The target was a ribosomal protein S18 acetylase RimI-like enzyme from Actinomycetes: MDAHPEIRTARPDDFARIAAVIDDWWGRPMQSAVPRLFLDHFHPTSLAADIADTGNRGDGGGGGDGGDGGDGGGGGGGGDGRDGLAGFLIGFPSPAQPDAAYIHFVGISPDHRRTGLGARFYERFFAIAREAGRSRVRAITSPVNTRSAAFHRAMGFTESGPIADYDGPGADRLLFERTL

The starting binder was a nanobody: QVQLVESGGGLVQPGGSLRLSCAASGFPVDDEDYDLVGWFRQAPGQGLEAVAAIIVASGSTYYADSVKGRFTISRDNSKNTLYLQMNSLRAEDTAVYYCAAITLGGQDGPDNIVYWGQGTLVTVSS

The two are predicted to dock like this:
Amino acid sequence: MDAHPEIRTARPDDFARIAAVIDDWWGRPMQSAVPRLFLDHFHPTSLAADIADTGNRGDGGGGGDGGDGGDGGGGGGGGDGRDGLAGFLIGFPSPAQPDAAYIHFVGISPDHRRTGLGARFYERFFAIAREAGRSRVRAITSPVNTRSAAFHRAMGFTESGPIADYDGPGADRLLFERTL
Amino acid sequence: QVQLVESGGGLVQPGGSLRLSCAASGFPVDDEDYDLVGWFRQAPGQGLEAVAAIIVASGSTYYADSVKGRFTISRDNSKNTLYLQMNSLRAEDTAVYYCAAITLGGQDGPDNIVYWGQGTLVTVSS
């Protein structure tokens, strides 16, 4: 049984790591979903998990991030971030909705799906939201992503919508809310 | 391969009790490769509702507000079985109940994995 990646607080320099993988993880252009501002402003309430260090594979290795970025997250976990991310969650207490916190985006490396990391990210974010005095967590998904909707329902979210054109023409969304 | 088989459904009077079972094969119900194991239901003419779930890694449980205090989810790892104890049943609990195993890949992105059972019918009527 492989060791589970340890979850840490995100840092601003995680933007480069997310930008390096997000299109590959989704199999389509997705960089616009997580612009730099989310890491610059919301990293204190956002989460990342690092892949355990497998050593440098040389500077010419196939696109692996060999950088020695911030080692110092993690609280005794495995990787130092040199091999990249196992996953991330971008979330924050809503400035406009004082009872709510919001999960903007979550991604899990294809190599670390089926490690329970998704539910662990959500539970950690629920704790962050409670510490910030929030009584609800909100998120959205595309209506056609029925498996993501099933995950949110099982995590205790209630669903409403779909809301037509929520994110612009043709961009309908389901809305999810969980009481903490 | 992964299979989930529900049993224990049937006809019951209001105020009665039933215990649903979900026998899992192809994976242990405590397999941390999955985020969640849980129960969903679908009443006639209605959408699918999550009833109760266990986060596999932490053991934390979640319940729909409509069933809190009446239903209890549990698992028996030695029998590789997920349970739903349903007490104080009401007519609105009438539905087909499905068990599921769920893994998150990403919000609005890569496919999550959901395995479903075939369902077991619960009818609550006087």
């Amino acid at each position: 049984m492989d060791a589970h990646p340890e979850i840490r607080t995100a840092r601003p320099d995680d933007f480069a790591r997310i930008a390096a993988v997000i299109d590959d993880w989704w199999g389509r252009p997705m960089q616009s979903a997580v612009p730099r501002l989310f890491l610059d402003h919301f990293h204190p309430t956002s989460l990342a998990a690092d892949i355990a260090d497998t050593g440098n594979r040389g500077d010419g290795g196939g696109g692996g991030d060999g950088g020695d970025g911030g080692d110092g997250g993690g609280g005794g976990g495995g990787g130092d971030g040199r091999d990249g991310l196992a996953g991330f969650l971008i979330g924050f207490p809503s400035p406009a909705q004082p009872d709510a916190a919001y999960i903007h985006f979550v991604g899990i490396s294809p190599d670390h799906r089926r490690t329970g990391l998704g539910a662990r990210f959500y539970e950690r974010f629920f704790a962050i939201a409670r510490e910030a005095g929030r009584s609800r967590v909100r998120a959205i998904t595309s209506p056609v992503n029925t498996r993501s909707a099933a995950f949110h329902r099982a995590m205790g979210f209630t669903e409403s919508g779909p809301i037509a054109d929520y994110d612009g023409p043709g961009a309908d969304r389901l809305l999810f809310e969980r009481t903490l | 391969q992964v299979q989930l088989v529900e049993s224990g459904g049937g006809l019951v009077q209001p105020g009665g009790s039933l215990r649903l079972s979900c026998a899992a094969s192809g994976f242990p119900v405590d397999d941390e490769d999955y985020d969640l194991v849980g129960w969903f239901r679908q009443a006639p003419g209605q959408g699918l509702e999550a009833v109760a779930a266990i986060i596999v890694a932490s053991g934390s449980t979640y319940y729909a507000d409509s069933v809190k205090g009446r239903f209890t989810i549990s698992r028996d790892n030695s029998k590789n079985t997920l349970y739903l104890q349903m007490n104080s049943l009401r007519a609105e609990d009438t539905a087909v109940y499905y068990c599921a195993a769920i893994t998150l890949g990403g919000q609005d992105g890569p496919d999550n994995i959901v395995y479903w059972g075939q369902g077991t019918l619960v009818t609550v009527s006087s």

The site centred on target residues 113–123 and 145–156 and the strand around Val106. The binder's CDR1 lay against Gly116 to Ala119, its CDR2 met Glu123, and its CDR3 reached Val106, Phe151 and Trp26. Residues are numbered sequentially along each chain, without an antibody scheme. All structures and binding changes were computational predictions rather than observations. Each candidate was made from and compared with the template, the best design up to that point.

## Asp33 to Ser

Asp33 in CDR1 rested against target Arg114. With Ser in its place, predicted binding held steady, and the template was retained. Ser33 kept that contact and added a backbone hydrogen bond to target Thr115, suggesting that the negative charge was dispensable.

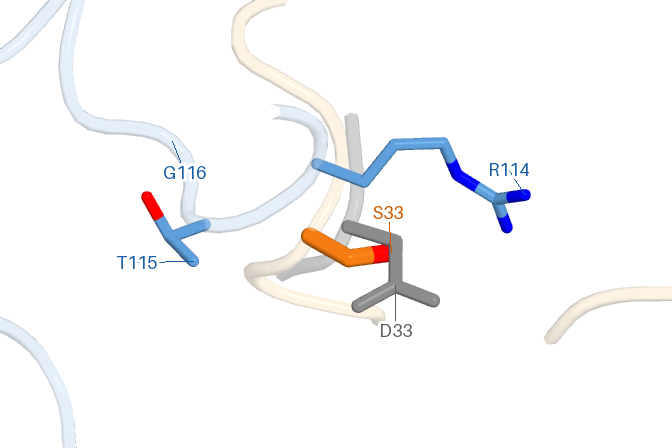
Asp33 to Ser near Arg114, Thr115 and Gly116, with the old side chain gray, the new one orange and target residues blue. Only one of the repeated predictions is pictured each time, with dashes for its possible hydrogen bonds; a bond that most other predictions lack is treated as absent in the text.

## Asp111 to Trp

Asp111 in CDR3 had no consistent target contact. The Trp variant was predicted to bind about as tightly as the template and was set aside. Trp111 touched target Pro110 and hydrogen-bonded to the Trp25 backbone, without evident benefit.

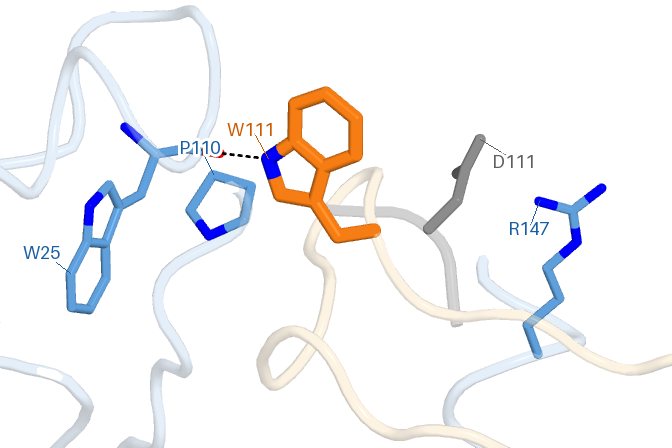
Asp111 to Trp, with target Trp25, Pro110 and Arg147.

## Pro110 to Trp

The binder's Pro110, in CDR3, lay against target Trp26. Carrying Trp there, the binder was expected to attach less firmly, and the substitution was dropped. The complex could not be modelled reliably, but proline's compact, rigid ring may have helped shape the loop.

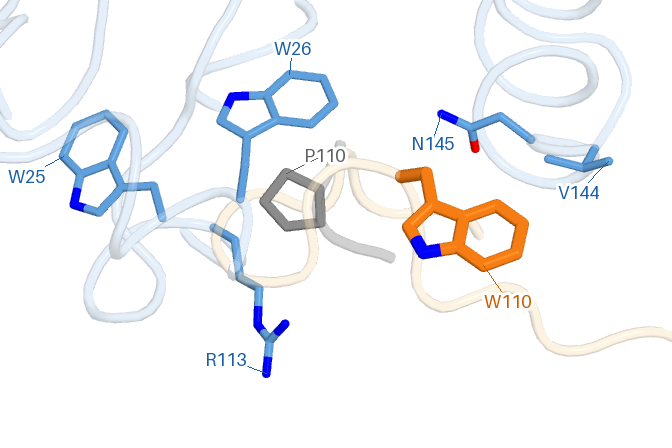
Pro110 to Trp, with target Trp25, Trp26, Arg113 and Asn145.

## Asn112 to Asp

Asn112 in CDR3 touched target Arg147 and Ser148, its backbone hydrogen-bonding to the arginine. Substituting Asp left computed binding essentially unchanged, so Asn stayed. Asp112 preserved these contacts and added a hydrogen bond to the Ser148 backbone, but a negative charge beside Arg147 apparently offered no net advantage.

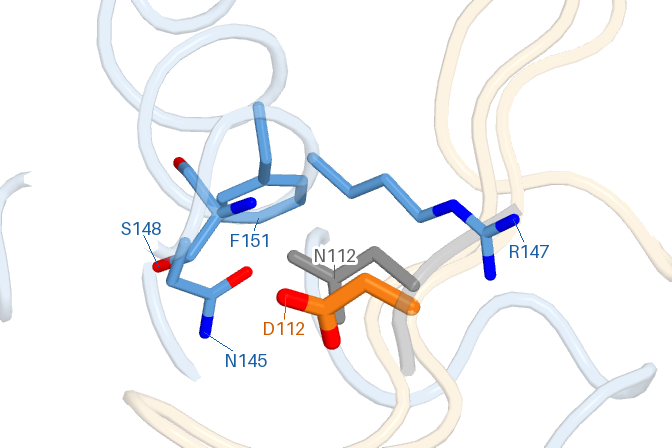
Asn112 to Asp, with target Asn145, Arg147 and Ser148.

## Gly109 to Ser

Gly109 in CDR3 only grazed target Trp26 and Asn145. The Ser variant formed a tighter predicted complex and became the template. Ser109 settled against Trp26. A small side chain may have supplied modest packing while restraining a backbone that glycine had left flexible.

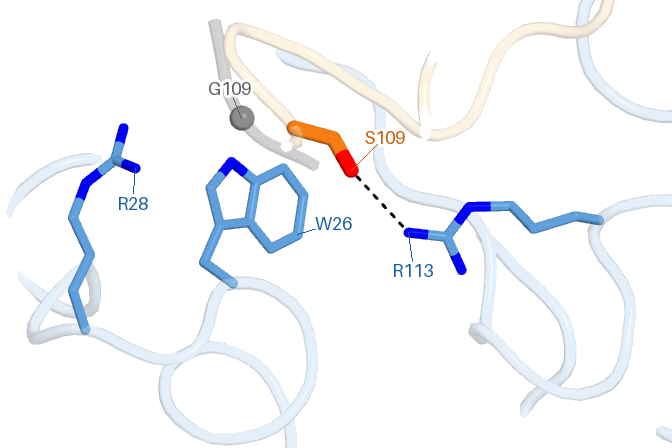
Gly109 to Ser, with target Trp26, Arg28 and Arg113.

## Leu104 to Phe

Leu104 in CDR3 sat among target Val106, Gly118 and Phe151. With Phe there, the binder was predicted to attach more firmly, and the substitution was carried forward. Phe104 contacted Val106 and Phe151 and also reached Tyr122 and His152. The larger ring probably filled this aromatic-lined pocket more completely.

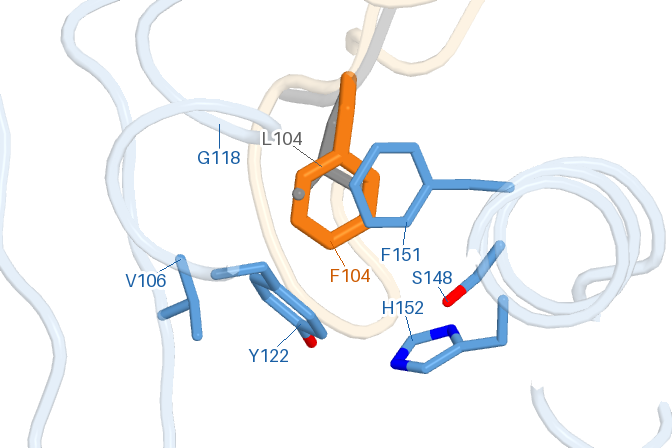
Leu104 to Phe, with target Val106, Tyr122, Phe151 and His152.

## Ile55 to Val, Val56 to Thr and Asn112 to Ser

In CDR2, Ile55 touched target Glu123 and Met155, while Val56 had no regular partner. Asn112 met target Arg147. Together, the substitutions made little difference to modelled binding, and none was kept. Val55 added target Ala119, Thr56 remained unengaged, and Ser112 preserved the Arg147 contacts. Binder Tyr62 also exchanged target Gly156 for Glu123, Met155 and Arg178, with no overall gain.

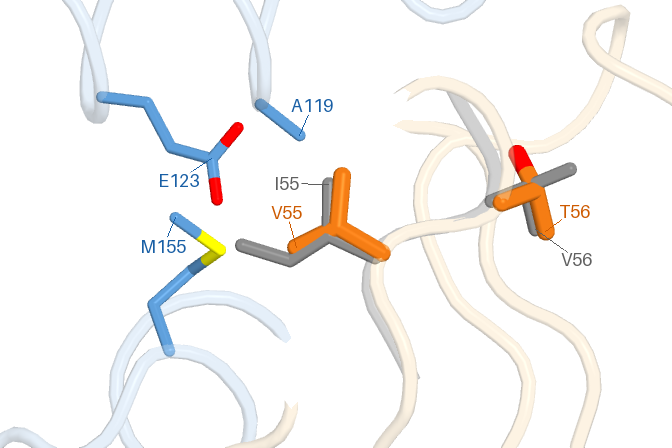
Ile55 to Val and Val56 to Thr, with target Ala119, Glu123 and Met155.

## Asp35 to Leu, Tyr62 to Asn and Tyr115 to Ala

Asp35 in CDR1 hydrogen-bonded to the backbone of target Gly118 and Ala119 and touched Gly116 and Phe151. Tyr62 in CDR2 lay on target Gly156, and Tyr115 in CDR3 brushed Arg114. This candidate was predicted to bind far less tightly than the template and was discarded. It had no dependable placement on the target. Leucine cannot reproduce aspartate's hydrogen bonds near the start of the target helix, a plausible cause, although the substitutions were not tested separately.

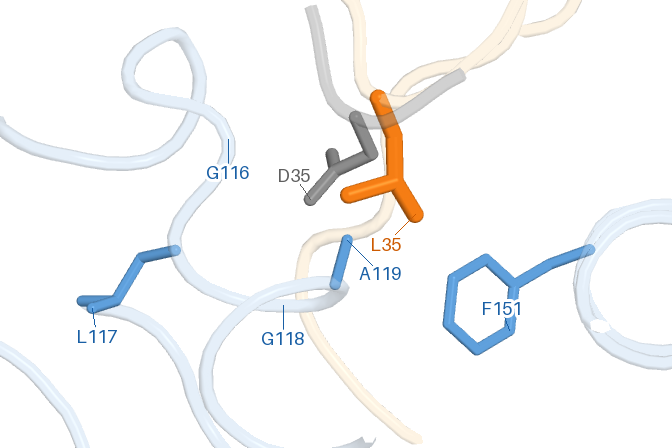
Asp35 to Leu, with target Gly116, Gly118, Ala119 and Phe151.

## Thr103 to Ile

Thr103 in CDR3 leaned on target Arg114. Carrying Ile, the binder was expected to hold more firmly, and it became the template. Ile103 touched both Arg113 and Arg114, perhaps because its larger hydrophobic surface suited their aliphatic stems. The backbones of binder Asp108 and Ser109 gained hydrogen bonds to target Ser148 and Asn145, respectively, while binder Tyr34 lost its bond to Arg114.

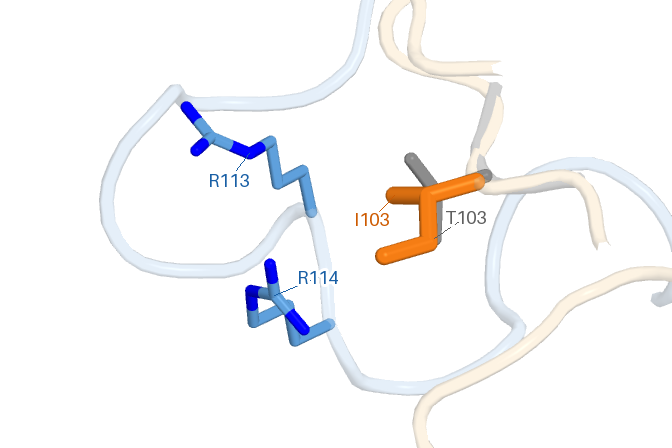
Thr103 to Ile, with target Arg113 and Arg114.

## Asp35 to Ala, Gly106 to Lys and Asp108 to His

Asp35 held the target backbone at Gly118 and Ala119. In CDR3, Gly106 skimmed target Val106 to Ile108, while Asp108 touched Thr141 and hydrogen-bonded to Ser142, Asn145 and Ser148. Predicted binding deteriorated sharply with these substitutions, and the template stood. No trustworthy bound arrangement emerged. Lost hydrogen bonds and crowding beside the strand could both have contributed.

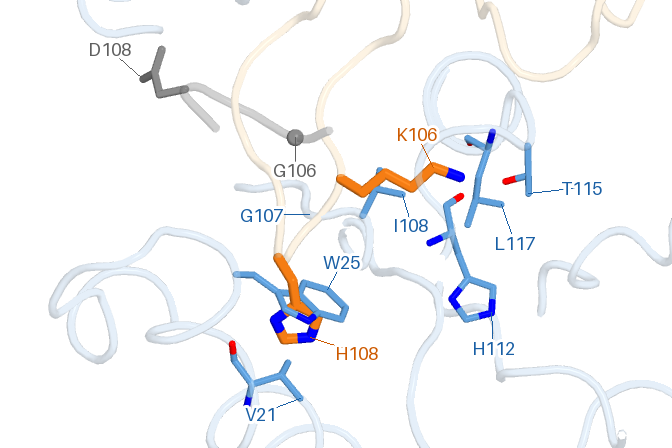
Asp108 to His and Gly106 to Lys, overlaid on the template's pose, with target Trp25, Gly107, Ile108 and His112.

## Ala57 to Ser, Tyr62 to Leu and Gln107 to Met

Ala57 and Tyr62 in CDR2 touched target Arg120 and Gly156, respectively. Gln107 in CDR3 lay against target Phe105 and hydrogen-bonded to the Ile140 backbone, while its own backbone bonded to Trp26 and Val106. The resulting complex was computed to be tighter, and all three substitutions were kept. Ser57 stayed on Arg120, and Leu62 met target Met155. Met107 lost the Ile140 bond, retained the other contacts and packed against Val106. Better hydrophobic packing may explain the gain, but no single substitution could be credited.

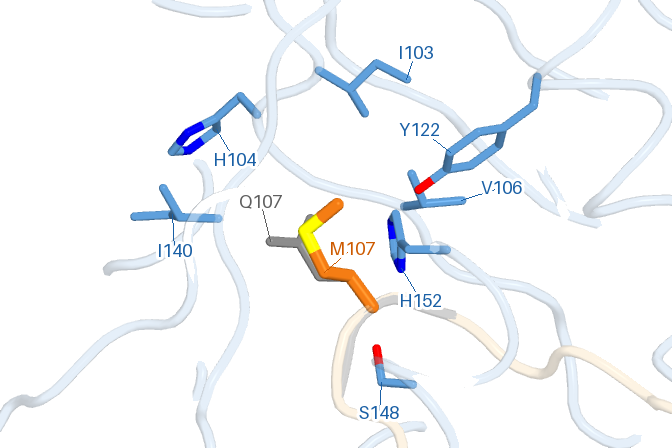
Gln107 to Met, with target Ile103, Val106, Tyr122 and Ile140.

## Asn112 to Ser

Asn112 still touched target Arg147 and hydrogen-bonded to it through the binder backbone. With Ser as the only change, the binder was predicted to attach about as firmly, and Asn was retained. Ser112 made the same contacts, although some others in CDR3 lapsed. The similar results for Asn, Asp and Ser suggested that the backbone mattered more here than the choice of small polar side chain.

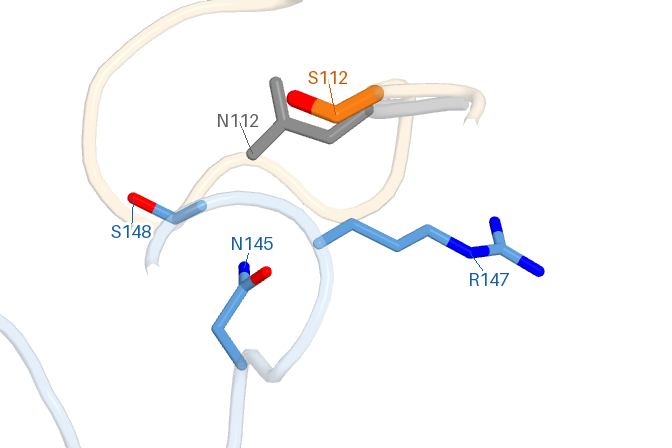
Asn112 to Ser, with target Asn145, Arg147 and Ser148.

## Phe104 to Glu

Phe104 occupied the pocket formed by target Val106, Gly118, Tyr122, Phe151 and His152. With Glu, modelled binding weakened, so Phe stayed. Glu104 touched only Ile108, Gly118 and Phe151, and binder Gly105 lost its backbone bond to Ile108. A carboxylate was probably costly to bury where Leu and especially Phe had fitted.

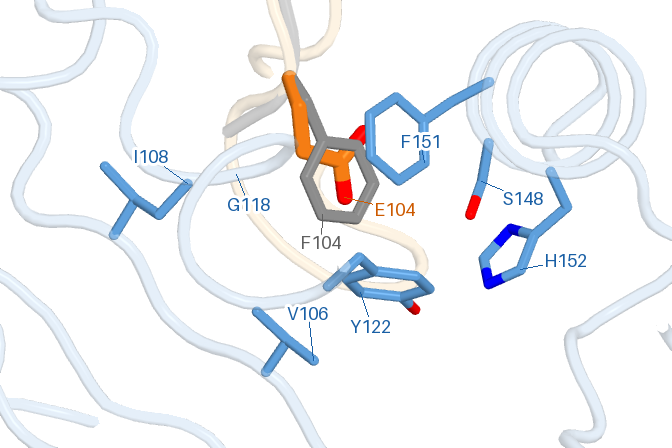
Phe104 to Glu, with target Val106, Ile108, Tyr122 and Phe151.

## Ser109 to Trp

In this template, Ser109 hydrogen-bonded through its backbone to target Asn145. The Trp variant was predicted to bind less tightly and was not adopted. Trp109 kept that bond and reached target Trp26 and Arg113, but binder Phe104 lost contact with Gly118 and Tyr122. The bulky ring may have gained its contacts by unseating the loop elsewhere.

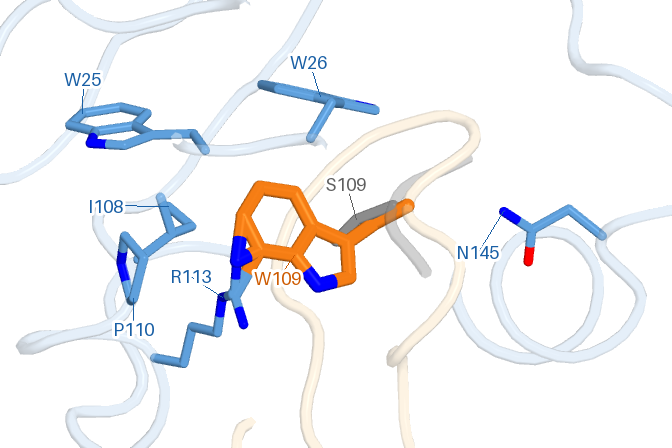
Ser109 to Trp, with target Trp26, Arg113 and Asn145.

## Gly106 to Lys

Binder Gly106 made only glancing contact with target Val106, Gly107, Ile108 and Ser148. Carrying Lys, the binder was expected to attach far less firmly, and Gly was kept. Lys106 lay against target Trp25 and Trp26 and hydrogen-bonded to the Trp25 backbone, but its positive charge approached Arg113. Binder Ile103 lost contact with Arg113, and binder Phe104 with His152. Repulsion and added bulk probably disturbed the loop's fit.

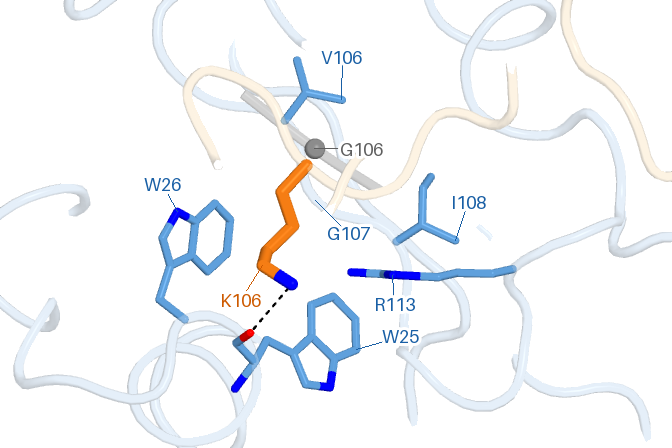
Gly106 to Lys, with target Trp25, Trp26 and Arg113.

## The resulting design

The best design in the series was: QVQLVESGGGLVQPGGSLRLSCAASGFPVDDEDYDLVGWFRQAPGQGLEAVAAIIVSSGSTLYADSVKGRFTISRDNSKNTLYLQMNSLRAEDTAVYYCAAIIFGGMDSPDNIVYWGQGTLVTVSS

It carried Ala57 to Ser, Tyr62 to Leu, Thr103 to Ile, Leu104 to Phe, Gln107 to Met and Gly109 to Ser, and its predicted binding was far better than that of the start.

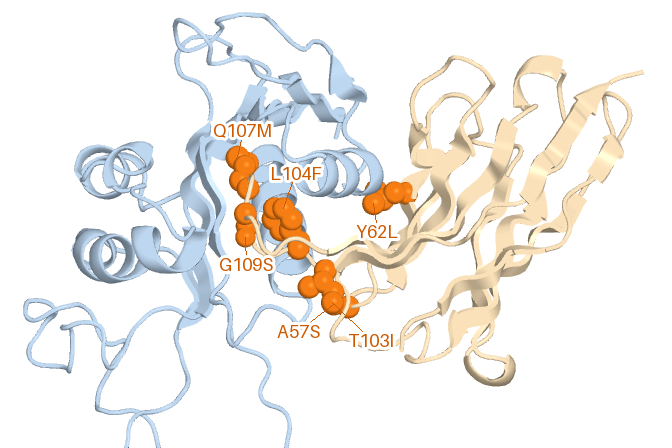
The final complex, with the target pale blue, the binder pale orange and side chains differing from the start as orange spheres.

## What the predictions favored

The predictions favored a closely fitted CDR3, with aromatic Phe104 in the pocket around target Tyr122 and Phe151, hydrophobic Ile103 against target Arg113 and Arg114, and a small serine at binder position 109. Binder Met107, Leu62 and Ser57 were supported only as a group. The binder's Asp35 and Asp108 hydrogen-bonded to the target backbone and appeared worth preserving, although neither was varied alone. Its Leu36 and Phe40 covered the target helix around Ala154, and its Ser58 and Ser60 bonded to Glu123, but these went untested.

Binder positions 33, 111 and 112 tolerated the alternatives tried. The predictions disfavored a negative charge at 104, tryptophan at 109 or 110, and especially a long, positive side chain in place of Gly106. Added contacts alone did not ensure better predicted binding, which seemed to depend on side chains that suited their surroundings and left the rest of CDR3 seated.